Student: The target is a Natrinema glutaminyl transferase (lysine biosynthesis regulator/ribosomal protein S6 modification enzyme), possibly just one domain: MTAPAKPVVGRLETVAVSGTDTTETVIAKADTGADRTTIDETLLERIGSTGAIDDVTVRSGGSAESRDIVAISVDVRSVDRGPRVVLADVDDRQPYTGEVLLGSDLLDGFYVDCELQNTTVNAD

The starting design is a 63-residue minibinder: MTEEDEEKLMRLSYFFMMAVYLLLEKRLKEPDFDDESLEKFMRKALKSYIKQVENFLKEVAKR

Predicted complex (target, then binder):
Amino acid sequence: MTAPAKPVVGRLETVAVSGTDTTETVIAKADTGADRTTIDETLLERIGSTGAIDDVTVRSGGSAESRDIVAISVDVRSVDRGPRVVLADVDDRQPYTGEVLLGSDLLDGFYVDCELQNTTVNAD
Amino acid sequence: MTEEDEEKLMRLSYFFMMAVYLLLEKRLKEPDFDDESLEKFMRKALKSYIKQVENFLKEVAKR
């Protein structure tokens, strides 16, 4: 008997992201090189924040900055695993693709297909 | 109290419970996350939750 296969997620995914106030459906980018899922600070304001429940120091370009860690719920719409609460760091993602970056904390248990983009499969 | 108020209160409470759960899970899984850090961040989560509930109750009382 074969074990169940891990679900596959694309490089880009449609996700439902929930906070304390509401849920929004947005595009997320899968990043196996990131340890933590990241949420755009403006998206977080729209869905409602728990407030910082942790912080982390991030070093970049010879400087260090502190990022808040918040709890959010993320549901990857292309797979039937249901929503999952993660501890995400907060950053400005406006310059980047995807208002959510899916890190290894959320990608554990999935394969990532770099050629797959599930940005229209859940547009119902 | 309206259905929207009930839903908001339940949502606030759900996220607090999940934040506590995730902090406890982190304590169990990560050797460098010690008891002092756990207490610090659980207190932050509780403070934030209390403030959110207080604000919610004030808004309901205004109506």

What does the site look like?

Tutor: It spans the target's Ser18 to Asp21, Ser49 to Val56, Asp68, Ile69, Ala71 to Ser73 and Val85 to Leu87, a mix of strands and loops with both hydrophobic and acidic side chains. All structures and outcomes here are computed, not measured. The starting design has no reliable placement on the target.

Student: What happens with F15H and L22Y, both in the binder's helix 1?

Tutor: The pair is predicted to destabilize the complex. Both mutations add polarity, but with no dependable pose before or after, contacts cannot explain the result.

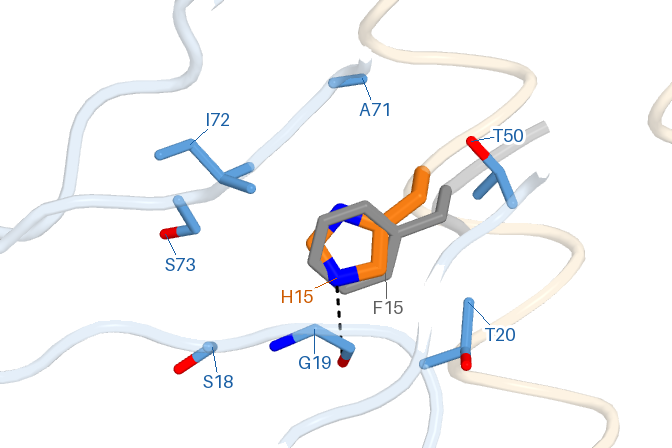
F15H near target Ser18 to Thr20 and Ala71 to Ser73, with the old side chain gray, the new one orange and target residues blue. In every panel, a dashed line is a polar contact in that particular model; the text goes by what most predictions agree on, which may be fewer bonds.

Student: And L23R in helix 1, with Q52E in helix 2?

Tutor: This step is predicted to stabilize the complex greatly, and becomes the best design so far. A defined pose appears, in which Arg23 forms a salt bridge with target Asp54 and Glu52 grazes target Ser49 and Thr50. The charge pairing is a plausible cause, though the mutations arrive together.

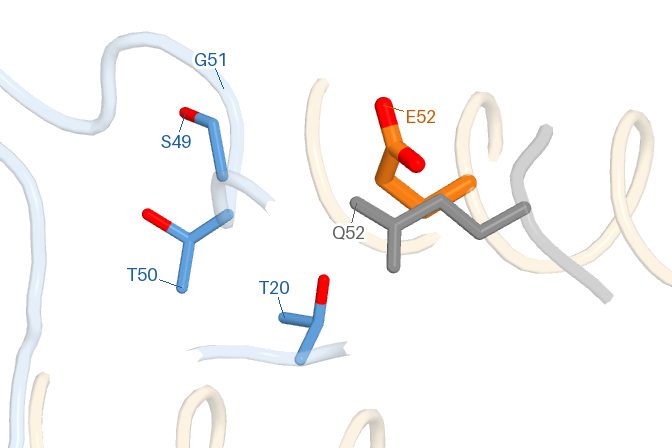
Q52E near target Ser49, Thr50 and Gly51.

Student: Building on that, what about F15H with F41A in helix 2?

Tutor: The prediction is a strong destabilization, leaving no credible pose. The binder's Phe15 normally nestles among target Ser18 to Thr20, Thr50, Ala71 to Ser73 and Val85, while Phe41 rests on target Ile53 and Asp54. Polar histidine and small alanine probably cover these surfaces poorly.

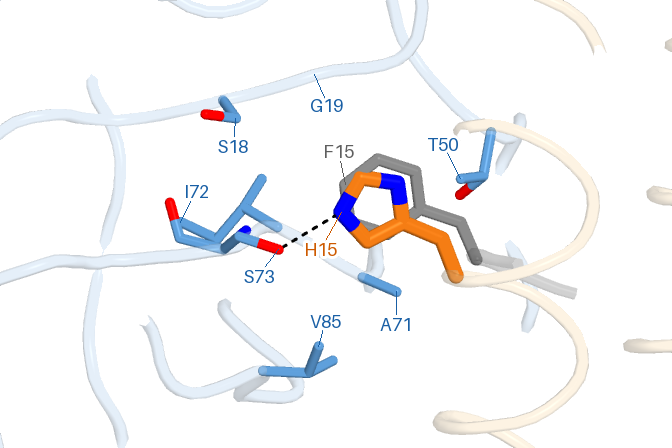
F15H near target Ser18, Gly19, Ala71 to Ser73 and Val85.

Student: How do M18D and L22N fare in helix 1?

Tutor: They are predicted to destabilize the complex sharply. Met18 lies against target Val85, and Leu22 against Val85, Val86 and Leu87. The variant has no settled pose, perhaps because burying polar groups on this greasy strand costs them their water.

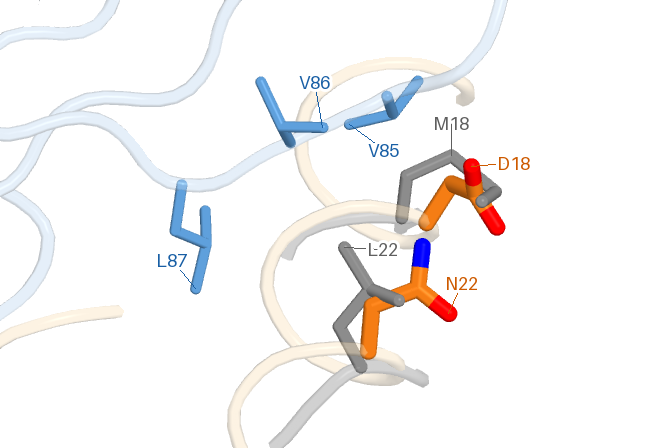
M18D and L22N near target Val85, Val86 and Leu87.

Student: What about A19M in helix 1, with F41L?

Tutor: A large destabilization is predicted, and the pose becomes uncertain. Ala19 just brushes target Ile53, Ala71 and Leu87, so methionine may be too long for the space. Leucine also replaces the ring against target Ile53 and Asp54, so the blame is unclear.

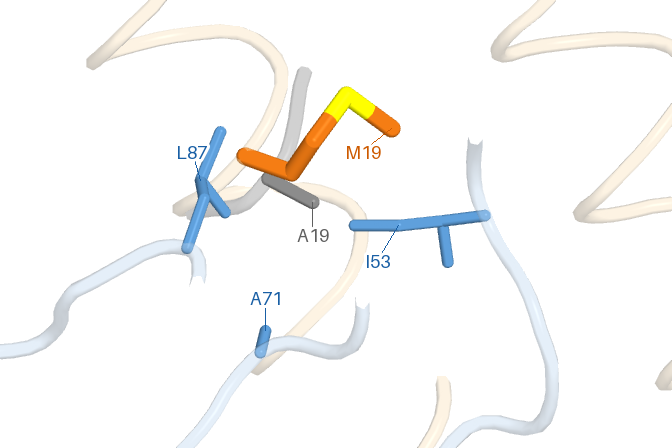
A19M near target Ile53, Ala71 and Leu87.

Student: And K8E in helix 1, with A45T in helix 2?

Tutor: Together they are predicted to destabilize the complex severely, with no clear placement left. Lys8 pairs with target Asp21, which would repel a glutamate. Ala45 sits on target Ile53, where branched threonine may fit badly; it also favors helices less.

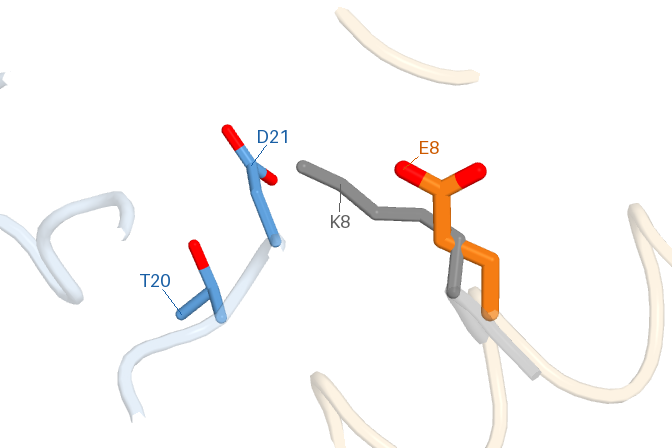
K8E near target Thr20 and Asp21.

Student: What do R23A and helix 2's S48N do?

Tutor: They are predicted to destabilize the complex. Ala23 gives up the salt bridge to target Asp54 and finds no lasting partner. Where Ser48 only skims target Thr50 to Ile53, Asn48 hydrogen-bonds to the Ala52 backbone. Binder Arg11 gains a backbone bond to target Thr22, but Lys44 loses its bridge to target Asp55. The new bonds apparently cannot replace the charge pairs.

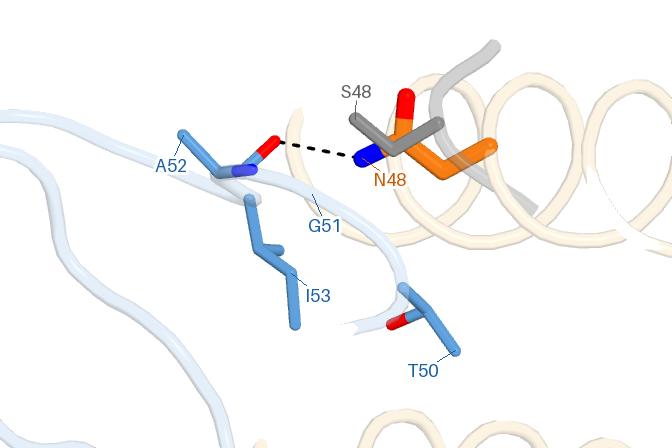
S48N near target Thr50 to Ile53.

Student: Suppose R11L, in helix 1, accompanies F41L?

Tutor: The complex is predicted to be heavily destabilized, without a trustworthy pose. Arg11 lies along target Thr20 to Thr22 and hydrogen-bonds to the Gly19 backbone, which a leucine side chain cannot do. Again, position 41 may contribute.

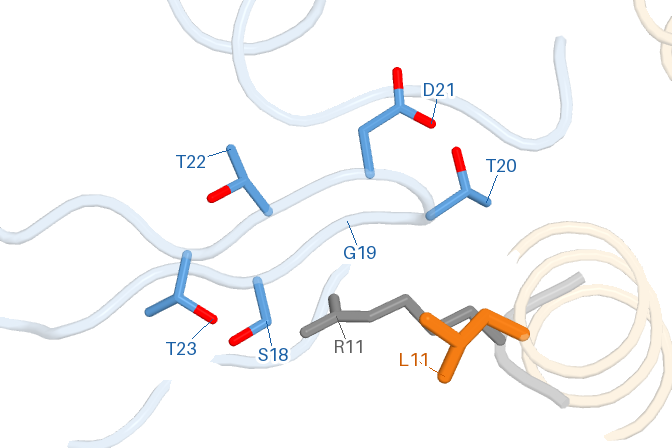
R11L near target Ser18 to Thr23.

Student: And F41Y alone?

Tutor: That is predicted to destabilize the complex, and the placement turns unreliable. The only addition is a hydroxyl on the ring facing target Ile53 and Asp54, so extra length or polarity seems unwelcome there.

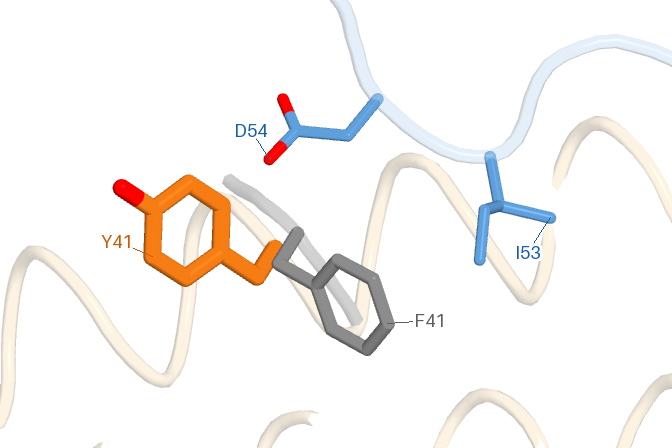
F41Y near target Ile53 and Asp54.

Student: How about R23Y with E52D?

Tutor: Destabilization is the predicted result. Tyr23 leans on target Leu87 instead of pairing with Asp54. Asp52 comes closer than glutamate, touching target Thr50 and hydrogen-bonding to the Gly51 backbone. Binder Lys44 gains a bridge to Asp54, while Ala45 leaves target Ile53. Both replacements of Arg23 fare worse, suggesting its charge matters, though neither comes alone.

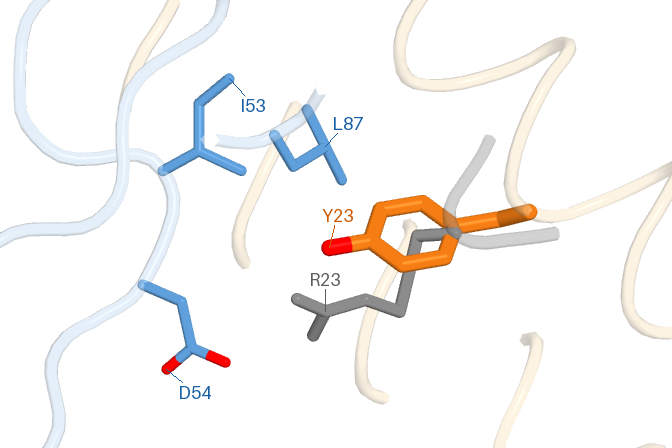
R23Y near target Ile53, Asp54 and Leu87.

Student: What comes of M18Q and A45L?

Tutor: This step is predicted to destabilize the complex considerably, and no firm pose remains. Glutamine offers target Val85 a polar amide in place of methionine's greasy tip, and leucine may crowd target Ile53 where alanine fits.

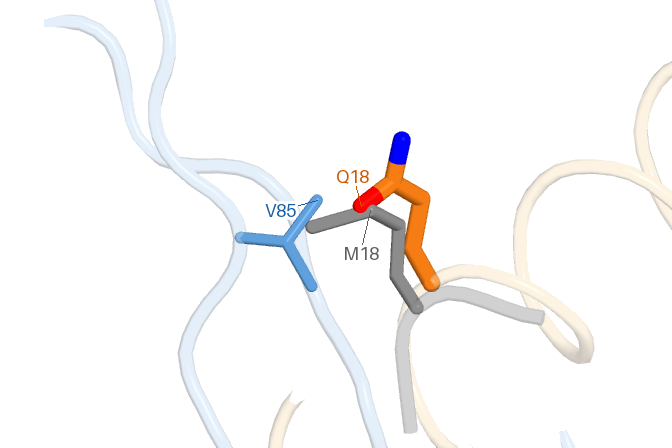
M18Q near target Val85.

Student: And K44V with A45F, neighbors in helix 2?

Tutor: They bring a major predicted destabilization, with no convincing pose. Lys44 stretches along target Ala52 to Asp54 and forms a salt bridge with Asp55. Valine has neither the reach nor the charge, and phenylalanine may collide with target Ile53.

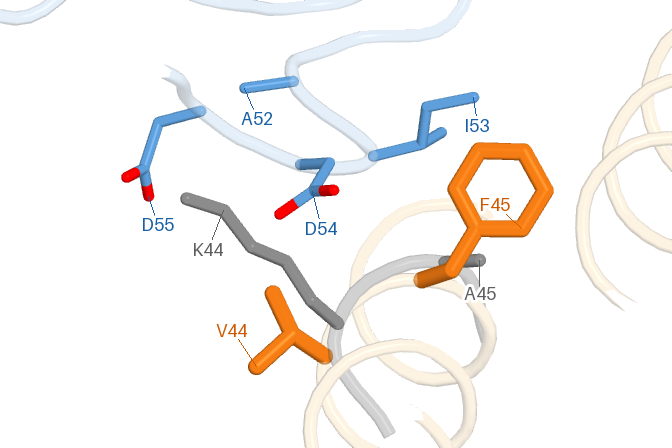
K44V and A45F, overlaid on the earlier design's pose, near target Ala52 to Asp55.

Student: What does F15E do by itself?

Tutor: It is predicted to destabilize the complex drastically, and the defined pose disappears. A carboxylate replaces the ring lodged between the target's Gly19 loop and Ile72 strand. Like the histidine variants, it suggests that this spot prefers a large nonpolar group.

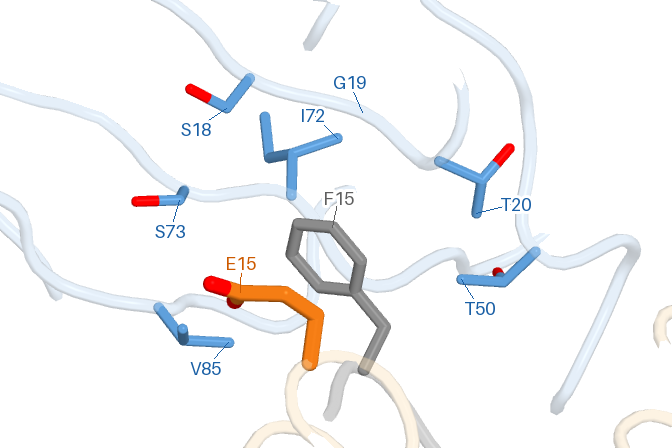
F15E, overlaid on the earlier design's pose, near target Ser18 to Thr20, Ile72 and Ser73.

Student: And A19G?

Tutor: A large stabilization is predicted, making this the best design so far. Like alanine, Gly19 only grazes target Ile53, Ala71 and Leu87, but other contacts shift. Binder Arg23 now presses against target Ile53 and Asp54, and Arg11 bonds to the Thr20 backbone, while Phe15 loses Thr50 and Val85. Glycine usually weakens helices, but removing the methyl may let this one seat better.

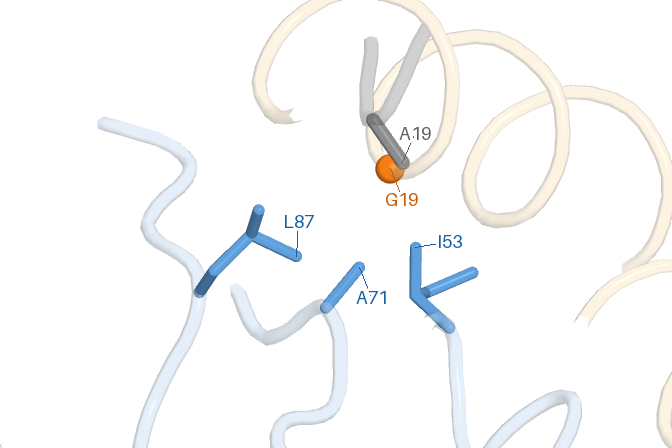
A19G near target Ile53, Ala71 and Leu87.

Student: With Gly19 kept, what about F41V and Y49W in helix 2?

Tutor: The pair is predicted to destabilize the complex greatly, leaving its placement unresolved. Valine may be too short to reach target Ile53 and Asp54. Tyr49 rests on target Thr50, with a hydrogen bond between their backbones, and bulkier tryptophan could disturb that fit.

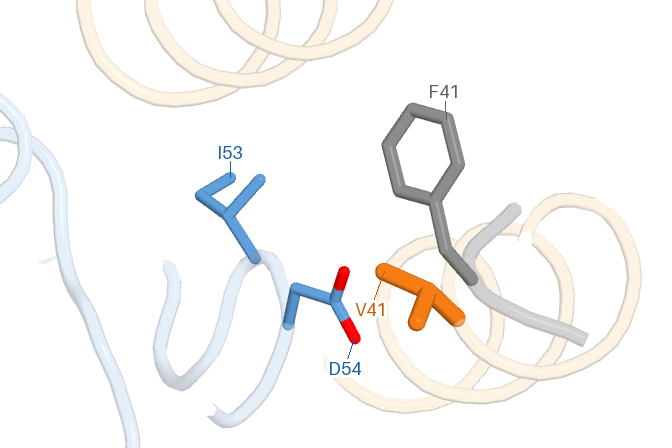
F41V, overlaid on the earlier design's pose, near target Ile53 and Asp54.

Student: And helix 1's L12M with F41L?

Tutor: These are predicted to stabilize the complex, and both carry forward in the best design so far. Met12 touches target Thr20 as leucine does, and Leu41 keeps Asp54 but loses Ile53. Arg11's bond to the target Gly19 backbone also goes, so contacts do not explain the gain. The earlier losses with F41L may reflect its partner mutations, or the presence of Ala19.

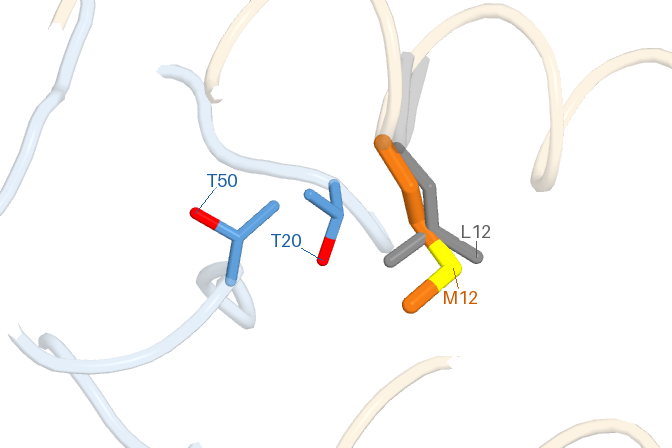
L12M near target Thr20 and Thr50.

Student: What about Y14F, in helix 1?

Tutor: Predicted stability is essentially unchanged, so Tyr14 stays. Either ring lies against target Val85, suggesting that the hydroxyl adds little.

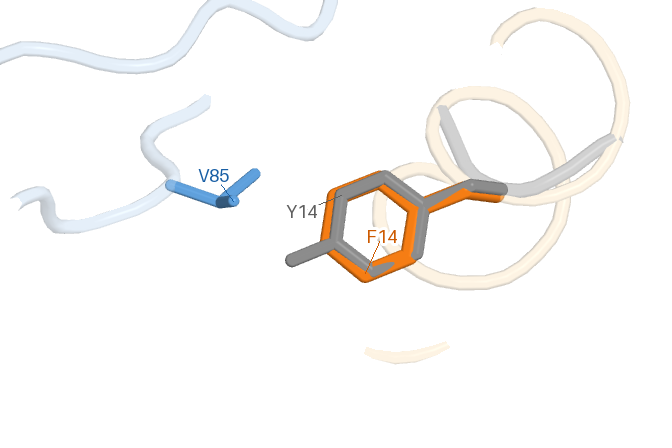
Y14F near target Val85.

Student: And L41I with A45W?

Tutor: They are predicted to destabilize the complex strongly. Ile41 only skims target Ile53 and Asp54. Trp45 keeps contact with Ile53 and hydrogen-bonds to its backbone, but binder Lys44 loses target Asp54 and its Asp55 salt bridge, and Arg23 leaves target Ile69. The large ring may wedge the helix away.

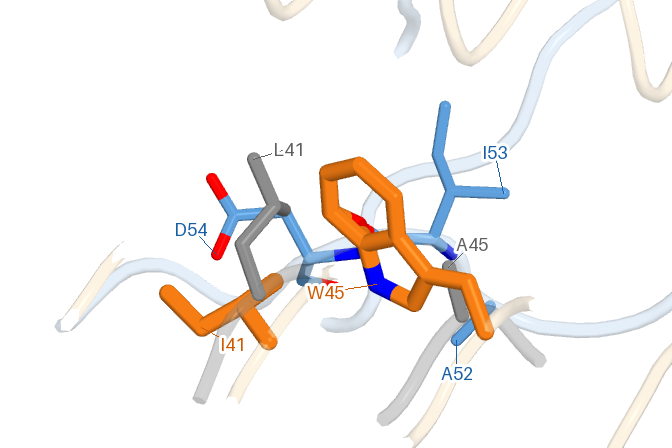
L41I and A45W near target Ala52, Ile53 and Asp54.

Student: Which design is best overall?

Tutor: The one carrying L12M, A19G, L23R, F41L and Q52E. It has a confidently modelled interface and is predicted to form a far more stable complex than the start: MTEEDEEKLMRMSYFFMMGVYLRLEKRLKEPDFDDESLEKLMRKALKSYIKEVENFLKEVAKR

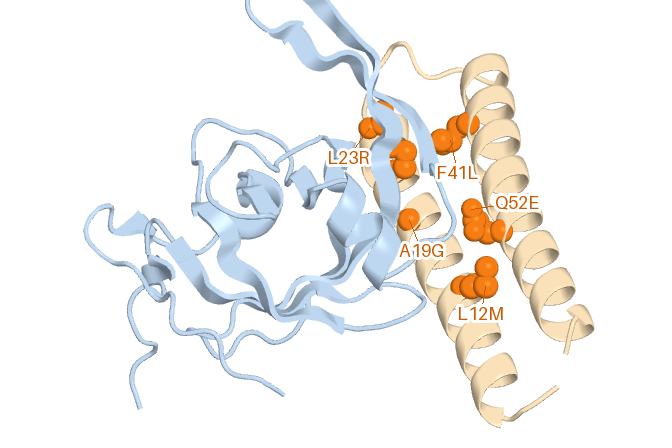
The whole final complex, with the target pale blue, the binder pale orange and side chains that differ from the start as orange spheres.

Student: So what does this target want from a binder?

Tutor: The predictions favor a nonpolar center bordered by positive charges. On the binder's helix 1, Phe15 fits between target Gly19, Thr20 and Ala71 to Ser73, while Met18, Leu22 and an aromatic ring at 14 cover the Val85 strand. Met12 and Arg11 meet target Thr20, the arginine through a backbone hydrogen bond. Binder Lys8 pairs with target Asp21, Arg23 with Asp54, and Lys44 with Asp55 and Asp68.

Small residues are favored facing target Ile53: glycine at 19 and alanine at 45. Position 41 accepts leucine or phenylalanine, depending on context, and Ser48, Tyr49 and Glu52 follow the target's Thr50 to Ala52 loop.

The predictions argue against polar groups at 15, 18 or 22, bulk at 19 or 45, tyrosine at 41 and loss of those positive charges. Most of these warnings come from paired mutations; the cases against Glu15 and Tyr41, and for Gly19, rest on single changes.